Interviewer: How does a small protein grip a surface where lysines and an arginine surround small, uncharged side chains, with aspartates on a nearby loop? That is the problem this cytochrome c from Myxococcia poses for a 79-residue minibinder.

The target is: MWIAALAAALVPLVARAEVDKKSERTWKAKCASCHGVDGKGKTDQAQKMKIADYTDAAWQKAHSDADIKKAISEGVKREKDGVKQEMDAFKDSLSAEQIDQLVAYIRSLK

The starting binder is: NPKSEKRKKLNRKIQRNIRILENLKKGKPLPKGTPKGMTPEYVKLVLEALLDEAKVMKKNGILPEEQYKESKKLIKKYL

Predicted starting complex, target first:
């Protein structure tokens, strides 16, 4: 029982480290040009689009995992305060697993 | 043809990042619109993500197997 418990704990820890590394790669390669590497939305494009600061606790509280997943998968096209906010859909360029990992990555931004 | 446009866009991104990587290694000026602070390591990270994208597109029936193999071969030369 204890050997199985230790193996179960080690397996999730190793799998999580690999997921964090892969999701960080995806973030840097596909998201950071607009959202910033740190997720603070301080890039020129983010400021023109009024993209939110994802490290903001109020933003994190206001948006469910399902909201974030839908935005990544289906994209965003809306107008807020006279500004068009557009993000292309990622469902054809990212797997469902990668999108779930990005949601978790976004949750890690503080 | 929507699938054809997606294939062309993928190829453009691959070729652009290869050009950036080559110019970084040679100390040449980077293409216009290149993000500031690009390093060879960052470009290789982008190329790896483009290979991941090609694999997803193949699985989804957007990218033919032969074109996936060519993209993989090309990217791997620079990793």
């Amino acid at each position: 029982m204890w050997i199985a418990a230790l193996a179960a704990a080690l397996v999730p820890l190793v799998a999580r480290a690999e997921v964090d590394k892969k999701s960080e790669r995806t973030w840097k390669a596909k998201c950071a040009s607009c959202h910033g590497v740190d997720g603070k939305g301080k890039t020129d494009q983010a400021q023109k689009m009024k993209i939110a600061d994802y490290t903001d606790a109020a933003w994190q509280k206001a948006h469910s995992d399902a909201d974030i997943k839908k935005a990544i998968s289906e994209g965003v096209k809306r107008e807020k305060d006279g500004v068009k906010q557009e993000m292309d859909a990622f469902k054809d360029s990212l797997s469902a697993e990668q999108i779930d990992q990005l949601v978790a990555y976004i949750r890690s931004l503080k | 043809n929507p699938k054809s446009e997606k294939r062309k866009k993928l190829n453009r991104k691959i070729q652009r990042n290869i050009r950036i990587l080559e110019n970084l290694k040679k100390g040449k000026p980077l293409p216009k619109g290149t993000p500031k602070g690009m390093t060879p390591e960052y470009v290789k990270l982008v190329l790896e993500a483009l290979l991941d994208e090609a694999k997803v597109m193949k699985k989804n029936g957007i990218l033919p197997e032969e074109q996936y193999k060519e993209s993989k071969k090309l990217i791997k030369k620079y990793l």

Designer: Every structure and outcome here is a computed prediction, with no binding measured. Initially, the binder's second helix lies against the target's Arg25, Lys28, Ala29 and Lys30 and reaches the loop around Ser93. From its first helix, Lys6 and Lys9 pair with the target's Asp92 and Asp88.

Interviewer: What comes of changing proline 35 to methionine, in a binder loop?

Designer: The result is a better predicted binder. Proline makes no lasting contact, whereas the longer, flexible methionine reaches the target's Ser33, probably adding buried surface. This becomes the working design.

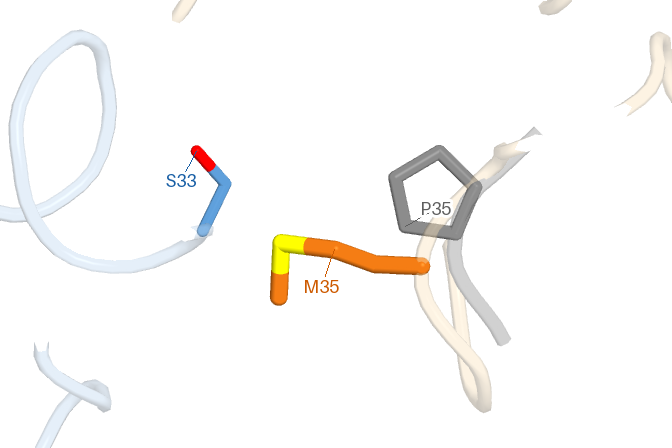
Proline 35 to methionine beside Ser33, with the old side chain gray, the new one orange and target residues blue. Dashes in these pictures mark polar contacts in a single prediction; the text goes by what most predictions agree on, which may be fewer bonds.

Interviewer: And tyrosine 42 to phenylalanine, leucine 45 to aspartate and alanine 49 to aspartate, along the second helix?

Designer: The modelled interaction gets stronger. Phe42 gives up a hydrogen bond to the target's Lys28 backbone but rests against Lys28 and Val37. Asp45 trades leucine's packing on Lys28 and Ala29 for a salt bridge to Lys28. Asp49, where alanine hardly reached, bonds to the target's Thr26 and pairs with Lys30. Acids plausibly suit this positive patch, though the three changes share the credit. All join the working design.

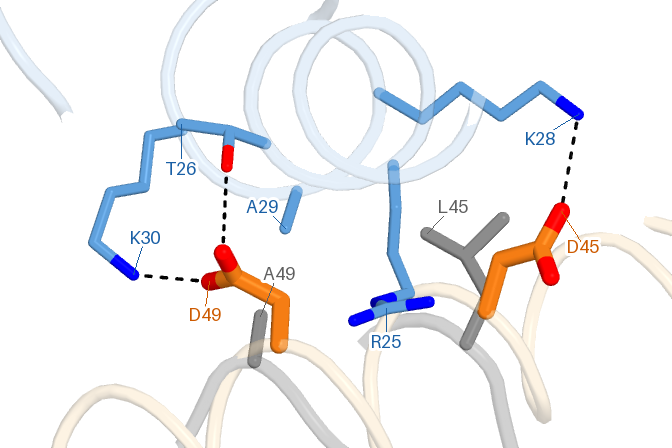
Leucine 45 to aspartate and alanine 49 to aspartate, with target Arg25, Thr26, Lys28, Ala29 and Lys30.

Interviewer: What about valine 46 to lysine, glutamate 53 to aspartate and isoleucine 62 to leucine?

Designer: That is expected to be a much weaker binder. No reliable placement emerges, so only the old contacts offer clues. Val46 sat against the target's Ala29, Glu53 paired with Lys30, and Ile62 touched Asp92. A lysine among the target's positive charges is a plausible culprit.

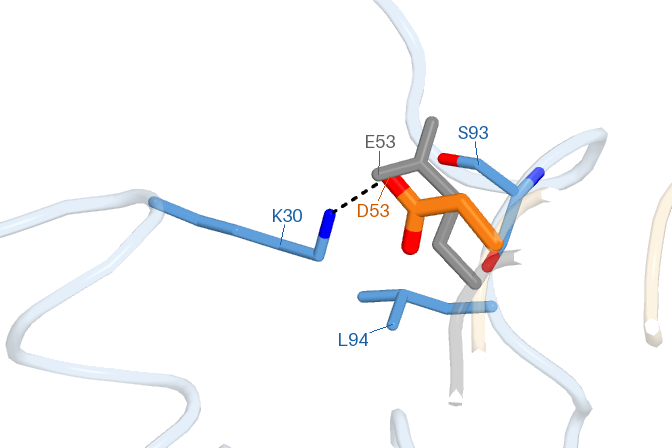
Glutamate 53 to aspartate, with target Lys30, Ser93 and Leu94.

Interviewer: Suppose the working design takes methionine 35 to serine, aspartate 49 to phenylalanine and aspartate 52 to tryptophan.

Designer: It underperforms badly in silico, and its position on the target is uncertain. The changes remove methionine's reach and the acids that paired with the target's Lys30 and Arg25. Which loss matters most is unresolved.

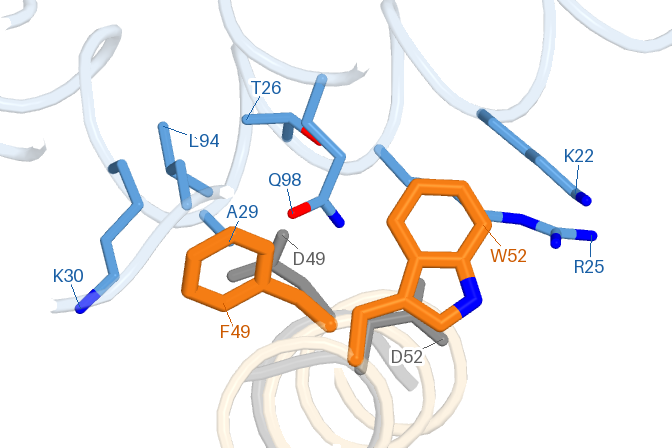
Aspartate 49 to phenylalanine and aspartate 52 to tryptophan, near target Arg25, Thr26 and Lys30.

Interviewer: How about phenylalanine 42 to tyrosine, glutamate 48 to isoleucine and glutamate 53 to aspartate?

Designer: By the score, far inferior. Tyr42 recovers its hydrogen bond to the target's backbone but leaves Val37. Ile48 touches the target's Arg25 without glutamate's salt bridge, while Asp53 keeps its partners. The lost charge pair may contribute, but the contacts hardly explain so large a drop.

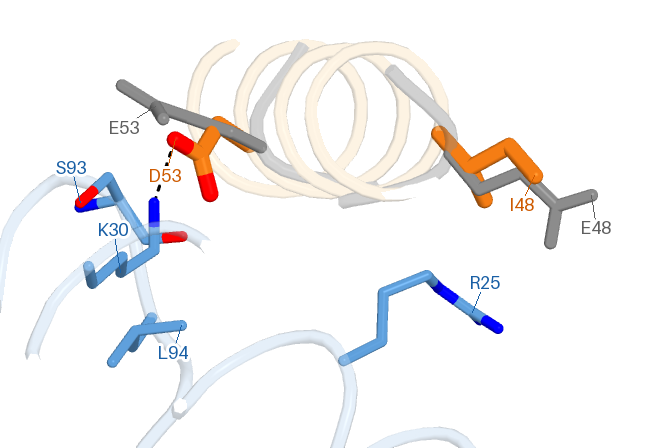
Glutamate 53 to aspartate and glutamate 48 to isoleucine, with target Arg25, Lys30, Ser93 and Leu94.

Interviewer: Lysine 6 to arginine, aspartate 45 to leucine and aspartate 49 to serine?

Designer: The modelled interaction gets much weaker. Arg6 preserves the pairing with the target's Asp92, but Leu45 and Ser49 give up the salt bridges to Lys28 and Lys30 and the bond to Thr26. The binder's Lys13 also sits near the like-charged target Lys30. Leucine's extra packing apparently cannot make up for the missing acids.

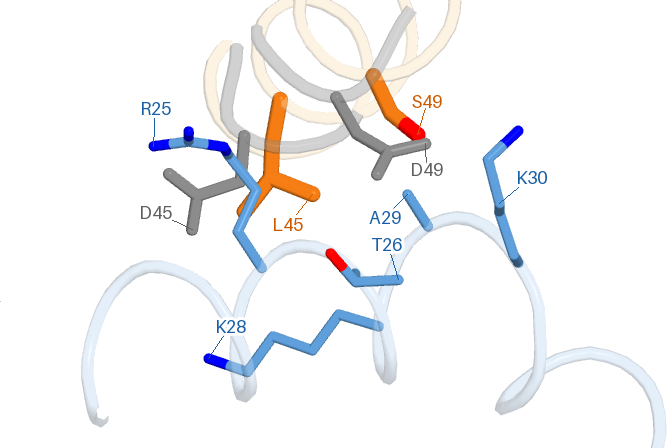
Aspartate 45 to leucine and aspartate 49 to serine, with target Arg25, Thr26, Lys28, Ala29 and Lys30.

Interviewer: What happens with glutamate 48 to valine, aspartate 49 to glutamate and methionine 57 to glutamine?

Designer: They give a far poorer predicted binder. Val48 only grazes the target's Arg25. Glu49 keeps the bond to Thr26 but pairs with Arg25 instead of Lys30, and the binder's Asp45 loses its bridge to Lys28. Position 57 stays marginal. An acid one carbon longer may rearrange the whole charge network.

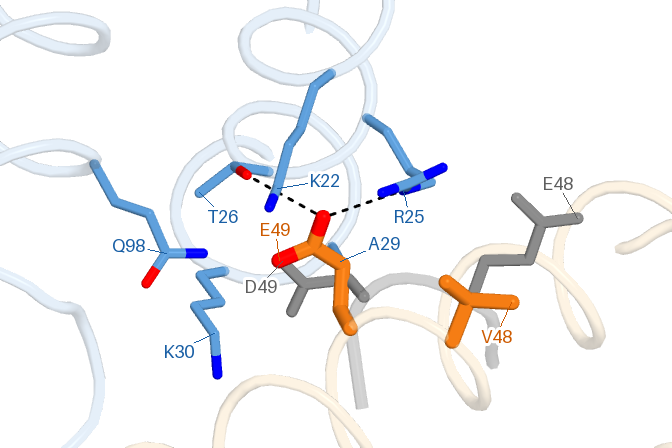
Aspartate 49 to glutamate and glutamate 48 to valine, near target Arg25, Thr26 and Lys30.

Interviewer: And aspartate 49 to glutamate alongside lysine 9 to arginine and methionine 35 to alanine?

Designer: This design falls far behind in silico. Glu49 again switches to the target's Arg25, and Asp45 again loses Lys28, which supports that reading. However, Arg9 also lets go of the target's Asp88, and Ala35 no longer reaches Ala32 or Ser33, so the blame cannot be assigned to one change.

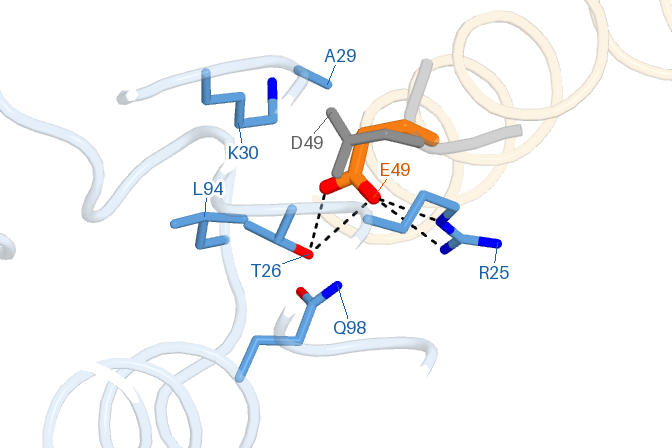
Aspartate 49 to glutamate, near target Arg25, Thr26, Ala29 and Lys30.

Interviewer: Take aspartate 52 to tyrosine, methionine 57 to glutamine and isoleucine 62 to valine.

Designer: That combination is inferior by the score. Tyr52 exchanges a salt bridge with the target's Arg25 for contact with Gln98. Gln57 and the smaller Val62 make no lasting contact, and the binder's Val56 slips off the target's Ser93 and Leu94. A looser hold on that loop may be the cost.

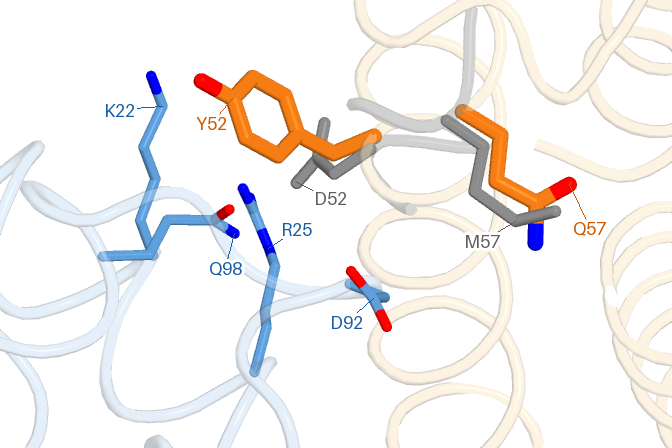
Aspartate 52 to tyrosine and methionine 57 to glutamine, with target Lys22, Arg25, Asp92 and Gln98.

Interviewer: Where do phenylalanine 42 to aspartate, valine 46 to leucine and glutamate 48 to tyrosine lead?

Designer: To a design expected to be a weaker binder. Leu46 still meets the target's Ala29, and Tyr48 lies against Arg25 without a charge pair. Asp42 loses the ring's contacts with the target's Lys28 and Val37, while Met35 disengages and Asp45 loses its salt bridge. Negative charge evidently does not suit every position near this patch.

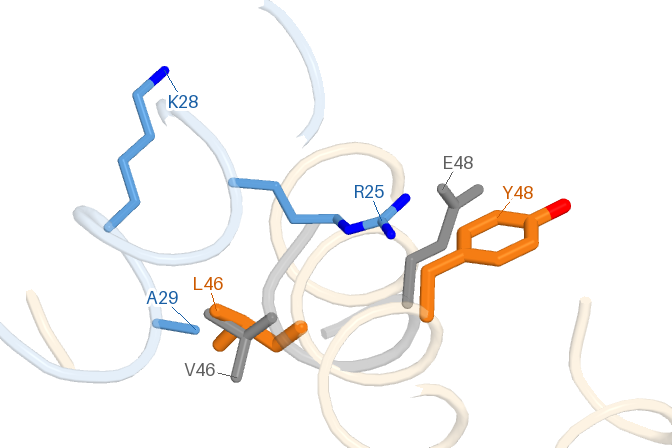
Valine 46 to leucine and glutamate 48 to tyrosine, with target Arg25, Lys28 and Ala29.

Interviewer: Lysine 13 to glutamine, phenylalanine 42 to threonine and glutamate 48 to glutamine?

Designer: The modelled interaction weakens sharply. Neither residue at 13 holds the target. Gln48 resembles glutamate in shape but cannot form its salt bridge to the target's Arg25. Thr42 loses contact, and Asp45 again parts from the target's Lys28. Perhaps the ring at 42 helps position that lysine.

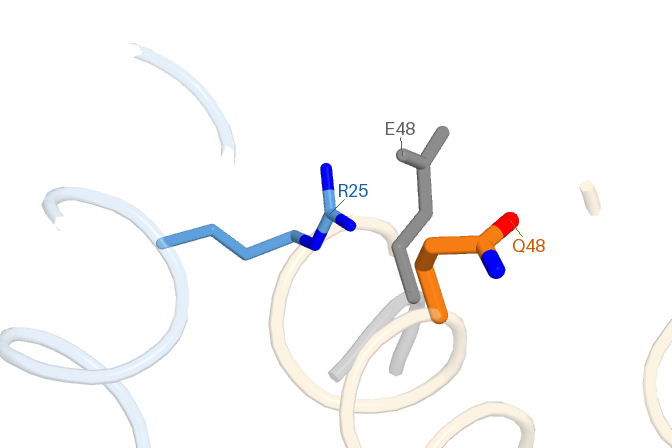
Glutamate 48 to glutamine, beside target Arg25.

Interviewer: What of proline 40 to lysine, phenylalanine 42 to aspartate and aspartate 45 to glutamate?

Designer: It is a poorer predicted binder. Position 40 stays clear of the target, and Asp42 again finds no partner. Glu45 touches the target's Arg25 but misses Lys28, and Asp49 loses its bond to Thr26. With the ring gone too, glutamate's length cannot be judged separately.

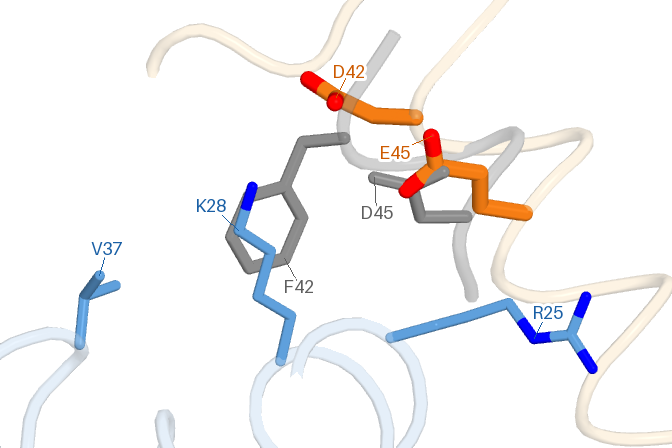
Aspartate 45 to glutamate and phenylalanine 42 to aspartate, with target Arg25, Lys28 and Val37.

Interviewer: And phenylalanine 42 to tyrosine, glutamate 48 to proline and aspartate 52 to glutamate?

Designer: The design underperforms by a wide margin in silico. Both salt bridges to the target's Arg25 disappear, and Tyr42 again swaps Val37 for the backbone bond. Proline lacks the amide hydrogen a helix needs and may distort this one, which could explain why Asp49 loses the target's Thr26.

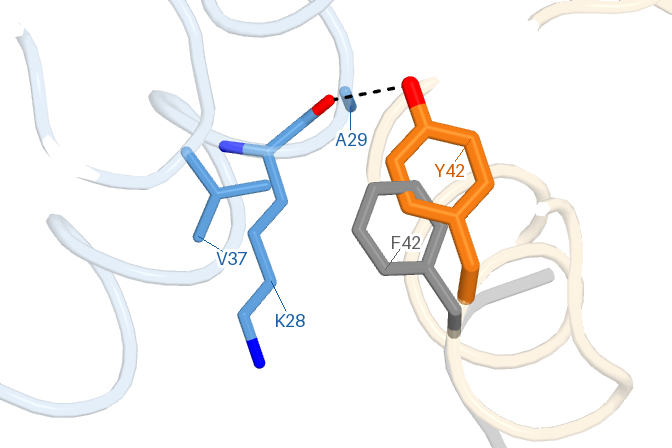
Phenylalanine 42 to tyrosine, with target Lys28, Ala29 and Val37.

Interviewer: How do proline 40 to isoleucine, methionine 57 to leucine and tyrosine 68 to lysine fare?

Designer: They make a design that is superior by the score. Positions 40 and 68, in the second and third helices, have no lasting target contact before or after. Leu57 merely brushes the target's Asp92 and Ser93. Nearby, the binder's Asn60 gains a hydrogen bond to the Asp92 backbone, and Val56 adds contact with Ser95. The benefit may be indirect, through how the helix settles. All three enter the working design.

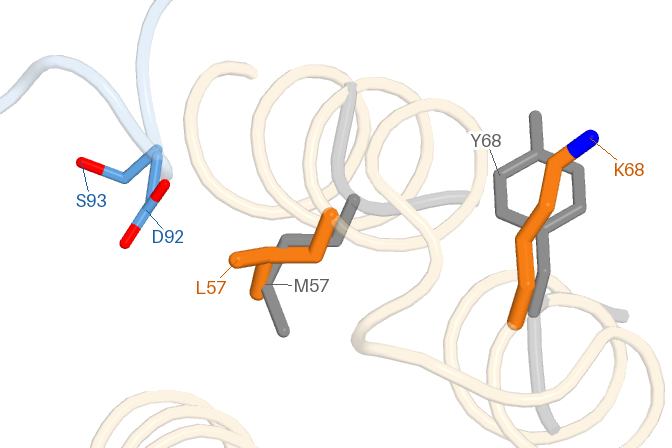
Methionine 57 to leucine and tyrosine 68 to lysine, with target Asp92 and Ser93.

Interviewer: What about aspartate 52 to tryptophan alone?

Designer: Predicted binding is essentially unchanged. Trp52 leaves the target's Arg25 and leans on Lys22, while the binder's Asp45 picks up a salt bridge to Arg25, possibly compensating. So tryptophan here probably does not by itself explain the earlier collapse. The working design keeps aspartate.

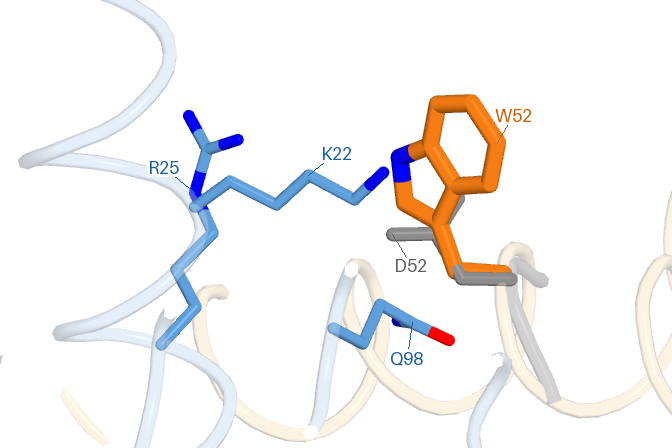
Aspartate 52 to tryptophan, with target Lys22, Arg25 and Gln98.

Interviewer: And aspartate 49 to alanine, valine 56 to proline and isoleucine 62 to leucine?

Designer: That is expected to be a far weaker binder, with no trustworthy arrangement on the target. Alanine cannot supply aspartate's bonds to the target's Thr26 and Lys30, and proline may bend the helix where valine met Ser93, Leu94 and Ser95. Leucine's part is unknown.

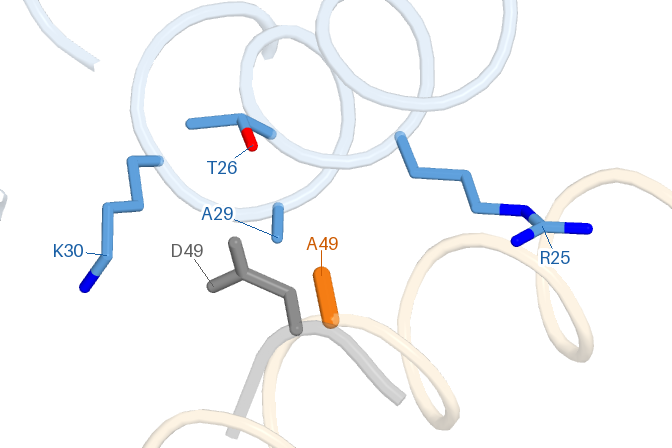
Aspartate 49 to alanine, with target Arg25, Thr26, Ala29 and Lys30.

Interviewer: Which design is best overall?

Designer: The working design, carrying Met35, Ile40, Phe42, Asp45, Asp49, Leu57 and Lys68. It is a far better predicted binder than the start, with a confidently modelled interface.

Its sequence is: NPKSEKRKKLNRKIQRNIRILENLKKGKPLPKGTMKGMTIEFVKDVLEDLLDEAKVLKKNGILPEEQKKESKKLIKKYL

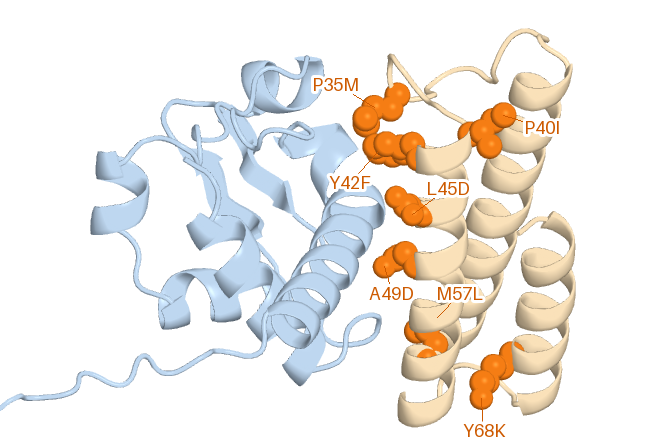
The whole final complex, with the target pale blue, the binder pale orange and side chains that differ from the start as orange spheres.

Interviewer: So what does this target want from a binder?

Designer: The predictions favor acids facing its basic helix: Asp45 for the target's Lys28, Asp49 for Thr26 and Lys30, Glu53 for Lys30, and Glu48 beside Arg25. Position 52 accepts either aspartate or tryptophan. Around these, they favor nonpolar side chains: Met35 against the target's Ala32 and Ser33, Phe42 against Lys28 and Val37, Val46 against Ala29, and Val56 and Ile62 along the loop. There the binder's Lys6 and Lys9 meet the target's aspartates, and Asn60 bonds to its backbone.

They disfavor designs that lengthen or neutralize Asp49, replace Glu48 with an uncharged residue, put small polar residues at 42 or lysine at 46, or place proline within the second helix. Those warnings come from combined changes, so each is an inference.